Biochemist: What is the target, and where does the binder sit?

Structural biologist: It is a YhbY family RNA-binding protein from a Spirochaetota bacterium. The binder, a nanobody, is modelled against an early helix and the C-terminal stretch. All structures and effects on binding here come from computation, not experiment.

Biochemist: These are the sequences, each numbered sequentially rather than by an antibody scheme.

Target: MNSIPRKKIKYLKACAHGMKPVVLIGKNGLSQAVLNAIDEVLLSHELIKIKFIDCKEERRELAQQIVEKTGSSLVTMIGNVLIIYRQHPEAEKRQYELAAM

Starting nanobody: EVQLVESGGGVVQPGGSLRLSCVASRIDVRISIMAWYRQTPGNQRDWLATIAPGDIPIYADSVKGRFTVSRDNAKNTVYLQMNSLRPEDTALYYCRDKPGNYWGQGTLVTVSS

Modelled complex:
Amino acid sequence: MNSIPRKKIKYLKACAHGMKPVVLIGKNGLSQAVLNAIDEVLLSHELIKIKFIDCKEERRELAQQIVEKTGSSLVTMIGNVLIIYRQHPEAEKRQYELAAM
Amino acid sequence: EVQLVESGGGVVQPGGSLRLSCVASRIDVRISIMAWYRQTPGNQRDWLATIAPGDIPIYADSVKGRFTVSRDNAKNTVYLQMNSLRPEDTALYYCRDKPGNYWGQGTLVTVSS
């Protein structure tokens, strides 16, 4: 589990507040296709919301699997919405200024 | 197509102030990550400030306390307020939409006595 310092978590939570979920997770859970889609949107946006629908009881287990399998970091989970962060591997493409904090 | 147009550059004396504007079209600055950079001849563009959704700013150490980034969502415009200007602040200043990697054409700031 990748740990982000508390100060940076607070910043990322605030940035994410008005975002819409970009991935919806339904009854079929985490397929490889869903994991690939999450990886692609993490590369494009770094900070994303994922919403669980029709699988709400499993959401905490699925959240852990998503974080582990995508190499992302948990920012928070609010109800059925998971917020995760993964910085772009190329420094020039990073959108959030976490290093400057 | 996305366009960013900077304005507000000019000639000021050391210790003076300027406010730069970046008017955006075909993107919504409210939900984007907008940044200011500057460039001197022969050098790479230097990052100055970024404003994220929720109006959360972050600054480079070289300008912290002197520069303020903000936005007016109704005008789809991002601002850079520059105070206590120094000759070293002389540069071409650029606005950038980071998610789309769009840049403006720049506005020149000259700090000279």

Which contacts does this first reference make?

Structural biologist: Binder Ile56 and Ile58 cover target Tyr11, Ala14 and Met101. Binder Ile33 and Pro99 meet the target loop around Gln95, while binder Trp47, Thr50 and Lys98 surround target Glu97.

Biochemist: True or false: Ala52Ser, in CDR2, strengthens binding.

Structural biologist: False; predicted binding is essentially unchanged. Alanine grazes target Tyr11 and Cys15, whereas serine hydrogen-bonds to Tyr11. That bond may only repay the cost of removing water from the hydroxyl.

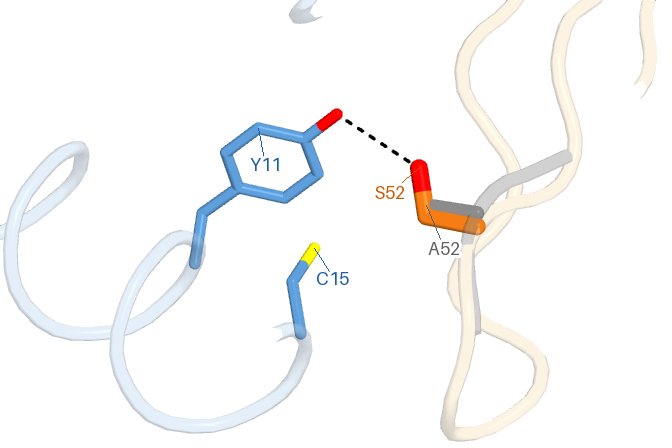
Ala52Ser beside target Tyr11 and Cys15, with the old side chain gray, the new one orange and target residues blue. Throughout, dashed lines are the polar contacts of just the one model drawn; the discussion ignores those that don't recur across predictions.

Biochemist: Is Pro53Lys+Tyr59Asp, both in CDR2, neutral?

Structural biologist: No, it is predicted to be very detrimental. Pro53 brushes target Ala14 and Cys15, and Tyr59 has no stable contact. The variant has no reliable placement, so I cannot apportion blame.

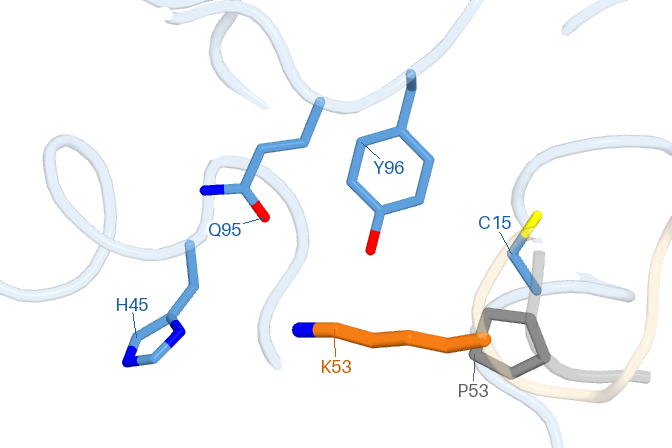
Pro53Lys with target Cys15, His45, Gln95 and Tyr96.

Biochemist: Does Pro53Val+Tyr59Phe hurt or help?

Structural biologist: It hurts predicted binding badly, again leaving no dependable docking. These mutations add no charge, so charge alone cannot explain both results.

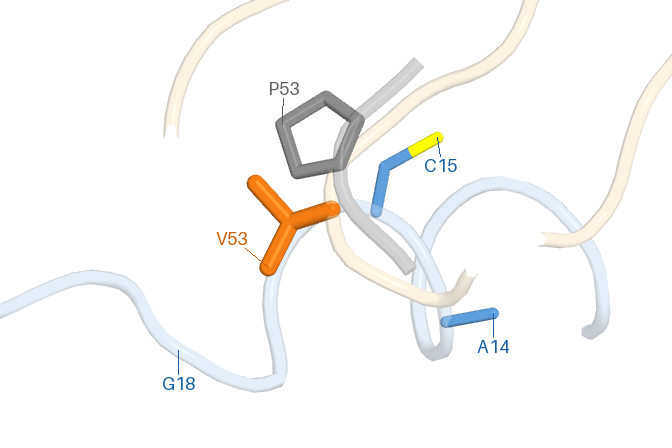
Pro53Val with target Ala14, Cys15 and Gly18.

Biochemist: Would Pro53Leu alone be worth keeping?

Structural biologist: No, predicted binding declines sharply, and the placement is uncertain. This isolates position 53. Since proline hardly touches the target, its ring may matter by shaping CDR2.

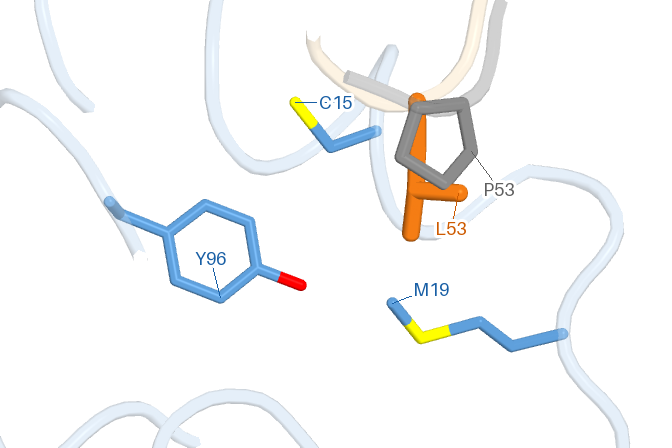
Pro53Leu laid onto the reference pose, with target Cys15, Met19 and Tyr96.

Biochemist: True or false: Pro57Thr, also in CDR2, strengthens binding.

Structural biologist: False; predicted binding gets weaker. The variant does not dock convincingly, yet Pro57 has no consistent target contact, so contacts don't explain this.

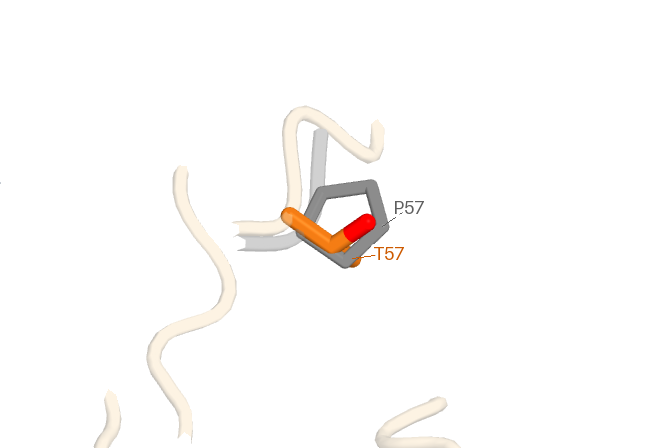
Pro57Thr laid onto the reference pose, with no target residue close enough to draw.

Biochemist: Is Ile33Trp+Lys98Gln, in CDR1 and CDR3, neutral?

Structural biologist: No, the predicted loss is large, with no trustworthy pose. Ile33 rests against target Gln95 and Tyr96. Lys98 touches target Gln95, hydrogen-bonds to the Arg94 backbone and forms a salt bridge with Glu97. Tryptophan's bulk or the missing charge could be responsible.

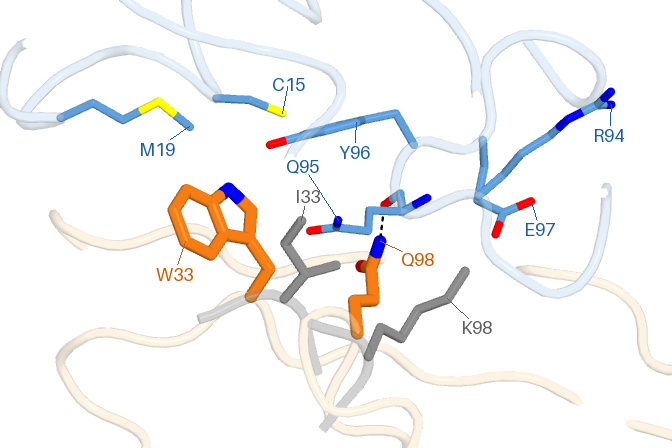
Ile33Trp+Lys98Gln with the target loop from Arg94 to Glu97.

Biochemist: Does Ile33Ser+Ile56Val, in CDR1 and CDR2, hurt or help?

Structural biologist: It helps predicted binding and becomes the reference. Ser33 gives up target Tyr96 but hydrogen-bonds with Gln95, involving both backbones. Val56 keeps target Tyr11 and Ala14 and adds Cys15. Binder Ala52 and Pro53 now meet target Tyr96, although Ile58 leaves target Tyr11. Smaller side chains may allow closer seating, but neither mutation can take sole credit.

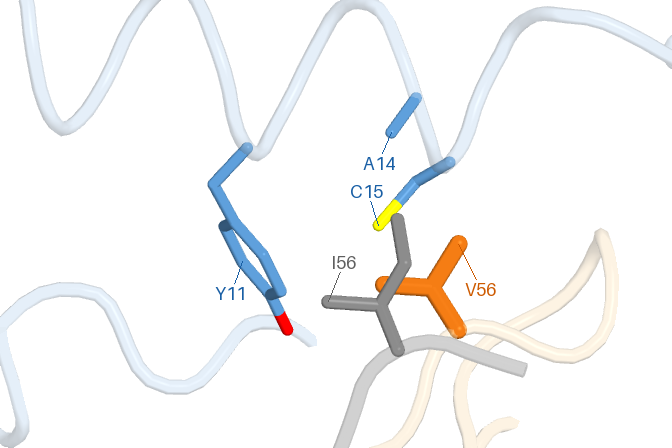
Ile56Val with target Tyr11, Ala14 and Cys15.

Biochemist: Would Ala52Ser be worth keeping on this reference?

Structural biologist: No, predicted binding declines. Serine retains alanine's contact with target Tyr96 and both touches and hydrogen-bonds to Tyr11, which binder Ile58 also regains. Perhaps a hydroxyl costs more to bury in these snugger surroundings.

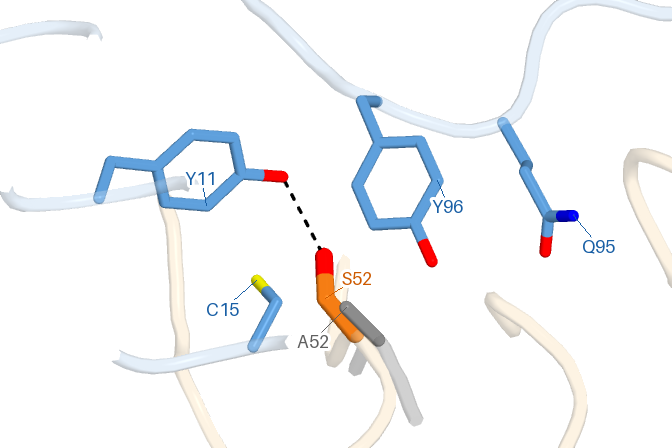
Ala52Ser with target Tyr11, Cys15, Gln95 and Tyr96.

Biochemist: True or false: Pro53Leu+Pro99Leu, in CDR2 and CDR3, strengthens binding.

Structural biologist: False; predicted binding gets much weaker. Position 53 trades target Tyr96 for Met19. Leu99 still touches target Gln95, but binder Ser33 loses its backbone hydrogen bond there. Pro53Leu is damaging alone in the starting design, so Pro99Leu's share is unclear.

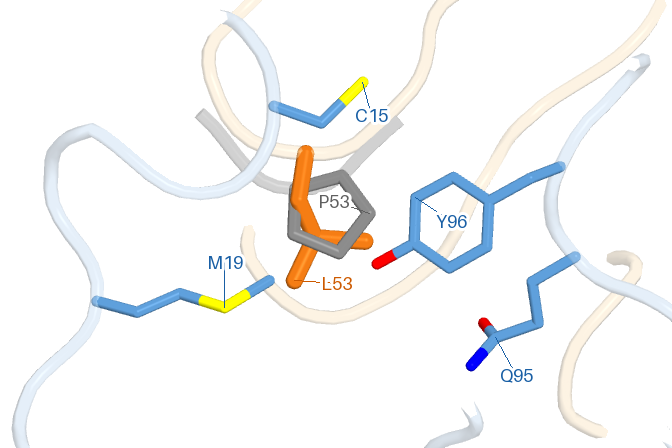
Pro53Leu with target Cys15, Met19, Gln95 and Tyr96.

Biochemist: Is Ser32Gly, in CDR1, neutral?

Structural biologist: Yes, neutral in the prediction, and the reference stands. Both residues only skim target Gln95, so this side chain probably contributes little.

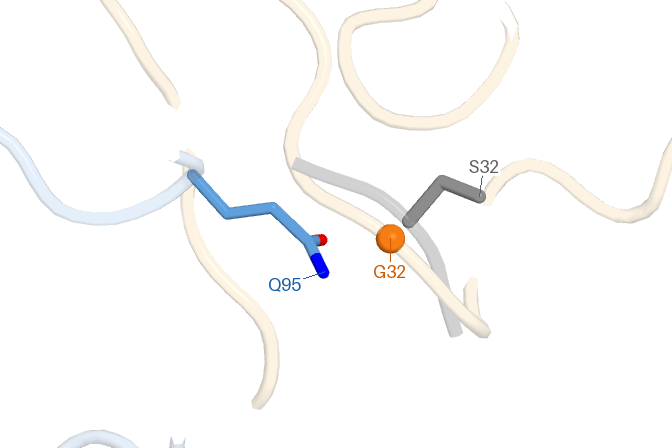
Ser32Gly beside target Gln95.

Biochemist: Does Val56Met+Lys98Asn hurt or help?

Structural biologist: It hurts predicted binding greatly, and no clear pose emerges. Methionine may crowd the target helix where valine fits. Asparagine is uncharged, so it cannot reproduce lysine's salt bridge to target Glu97. Either could matter.

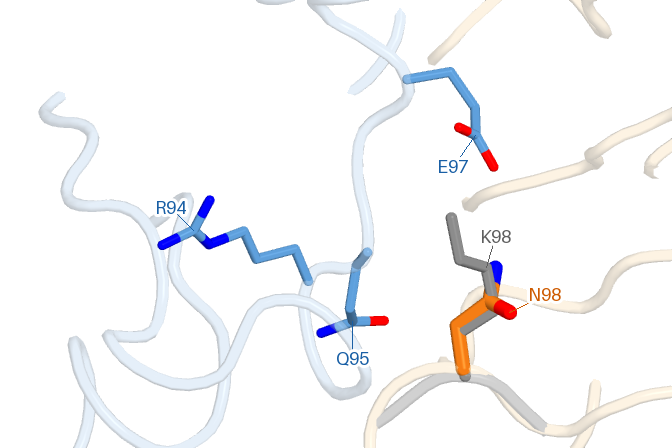
Lys98Asn laid onto the reference pose, with target Arg94, Gln95 and Glu97.

Biochemist: Would Lys98Arg+Pro99Asp, both in CDR3, be worth keeping?

Structural biologist: No, predicted binding falls steeply, without a reliable placement. Arginine keeps the charge but may not fit between the target's Arg94 backbone and Glu97. Aspartate replaces the ring lying against target Gln95 with a negative charge. The effects cannot be separated.

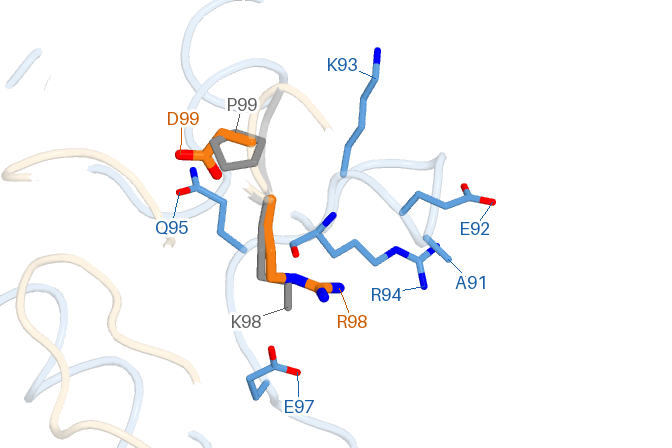
Lys98Arg+Pro99Asp laid onto the reference pose, with target Ala91 through Gln95 and Glu97.

Biochemist: True or false: Ser32Ala+Ile58Val, in CDR1 and CDR2, strengthens binding.

Structural biologist: True, predicted binding improves, making this the reference. Ala32 still just brushes target Gln95. Val58 keeps target Glu97 and Met101 and adds Tyr11. A better fit for the shorter side chain is plausible, though no variant isolates it.

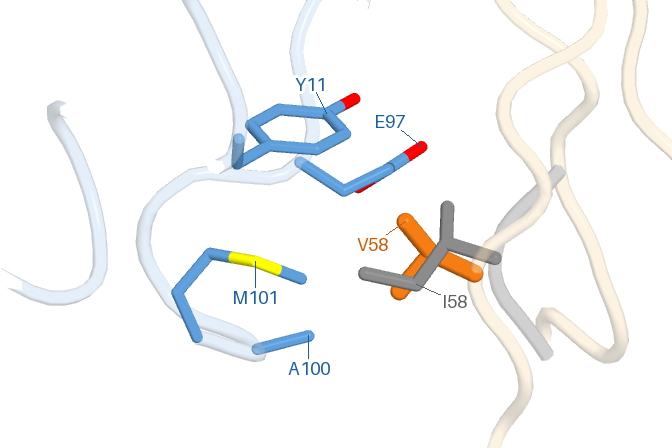
Ile58Val with target Tyr11, Glu97, Ala100 and Met101.

Biochemist: Is Arg96Lys, in CDR3, neutral?

Structural biologist: No, it is predicted to be beneficial, and it joins the reference. Both side chains hydrogen-bond to the backbone of target Glu92, but binder Asn101 now also meets target Lys93. The slimmer lysine may let CDR3 settle closer.

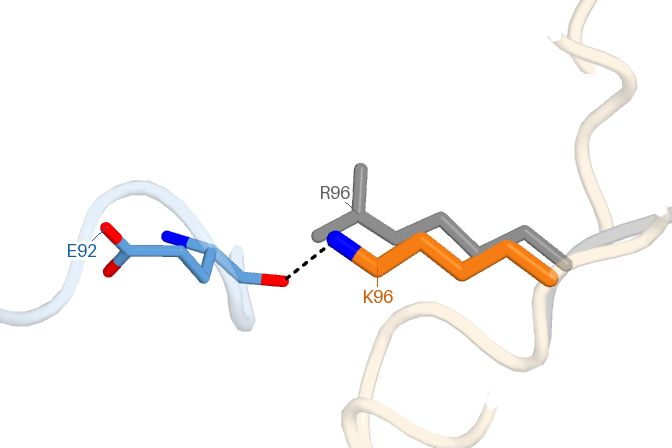
Arg96Lys beside target Glu92.

Biochemist: Does Pro57Thr hurt or help on this reference?

Structural biologist: Neither, by prediction, so proline stays. Neither residue contacts the target consistently, though binder Ala52 loses target Cys15. The earlier penalty apparently depends on the surrounding sequence.

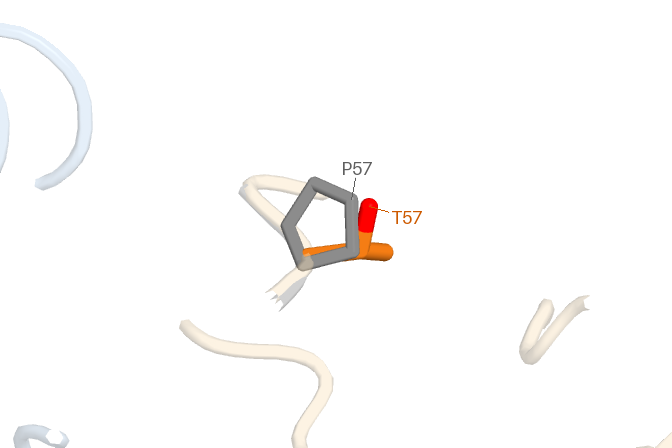
Pro57Thr, with no target residue close enough to draw.

Biochemist: Would Ser33Gln+Asn101Tyr, in CDR1 and CDR3, be worth keeping?

Structural biologist: No, predicted binding drops heavily, and the docking is uncertain. Ser33 hydrogen-bonds with target Gln95, and Asn101 lies against target Lys93. Both replacements are larger, so crowding at either is possible.

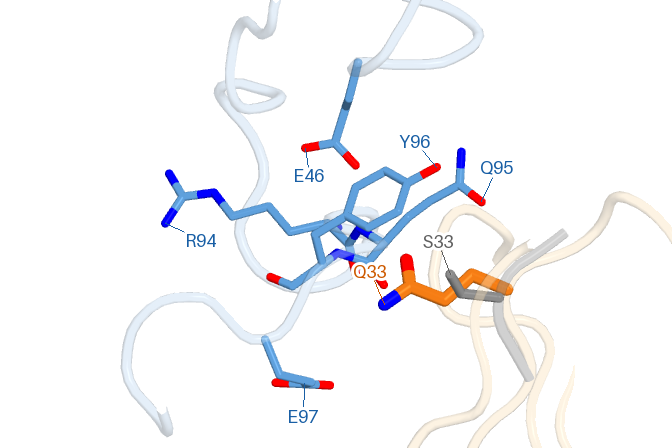
Ser33Gln laid onto the reference pose, with target Glu46 and Arg94 through Glu97.

Biochemist: Which design is best overall?

Structural biologist: The one carrying Ser32Ala+Ile33Ser+Ile56Val+Ile58Val+Arg96Lys. Its predicted binding is far better than the starting design's, and its interface is confidently modelled.

Final nanobody: EVQLVESGGGVVQPGGSLRLSCVASRIDVRIASMAWYRQTPGNQRDWLATIAPGDVPVYADSVKGRFTVSRDNAKNTVYLQMNSLRPEDTALYYCKDKPGNYWGQGTLVTVSS

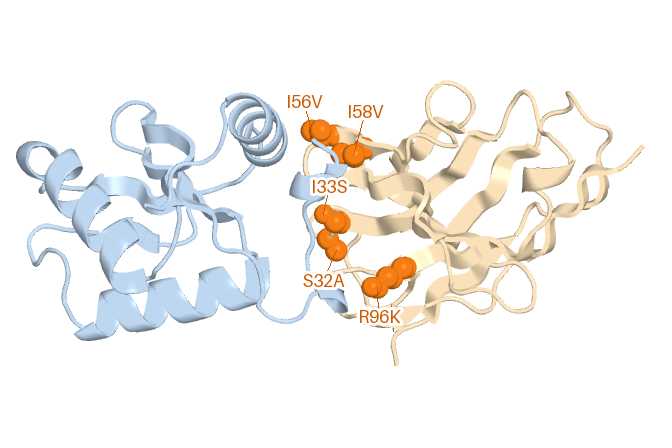
The final complex, with the target pale blue, the binder pale orange and side chains that differ from the start as orange spheres.

Biochemist: So what does this target want from a binder?

Structural biologist: The predictions favor compact nonpolar side chains against its helix and Tyr96: binder Ala52, Pro53, Val56 and Val58, the last also reaching target Met101. Along the target loop they favor hydrogen bonding, with binder Ser33 at Gln95 and binder Lys96 at the Glu92 backbone. Binder Trp47, Thr50 and Lys98 hold target Glu97, while binder Pro99 and Asn101 lie against target Gln95 and Lys93.

They argue against replacing Pro53 or adding a hydroxyl at 52. Enlarging 33 or 56 and replacing Lys98 or Pro99 also look risky, although those mutations appear only in pairs.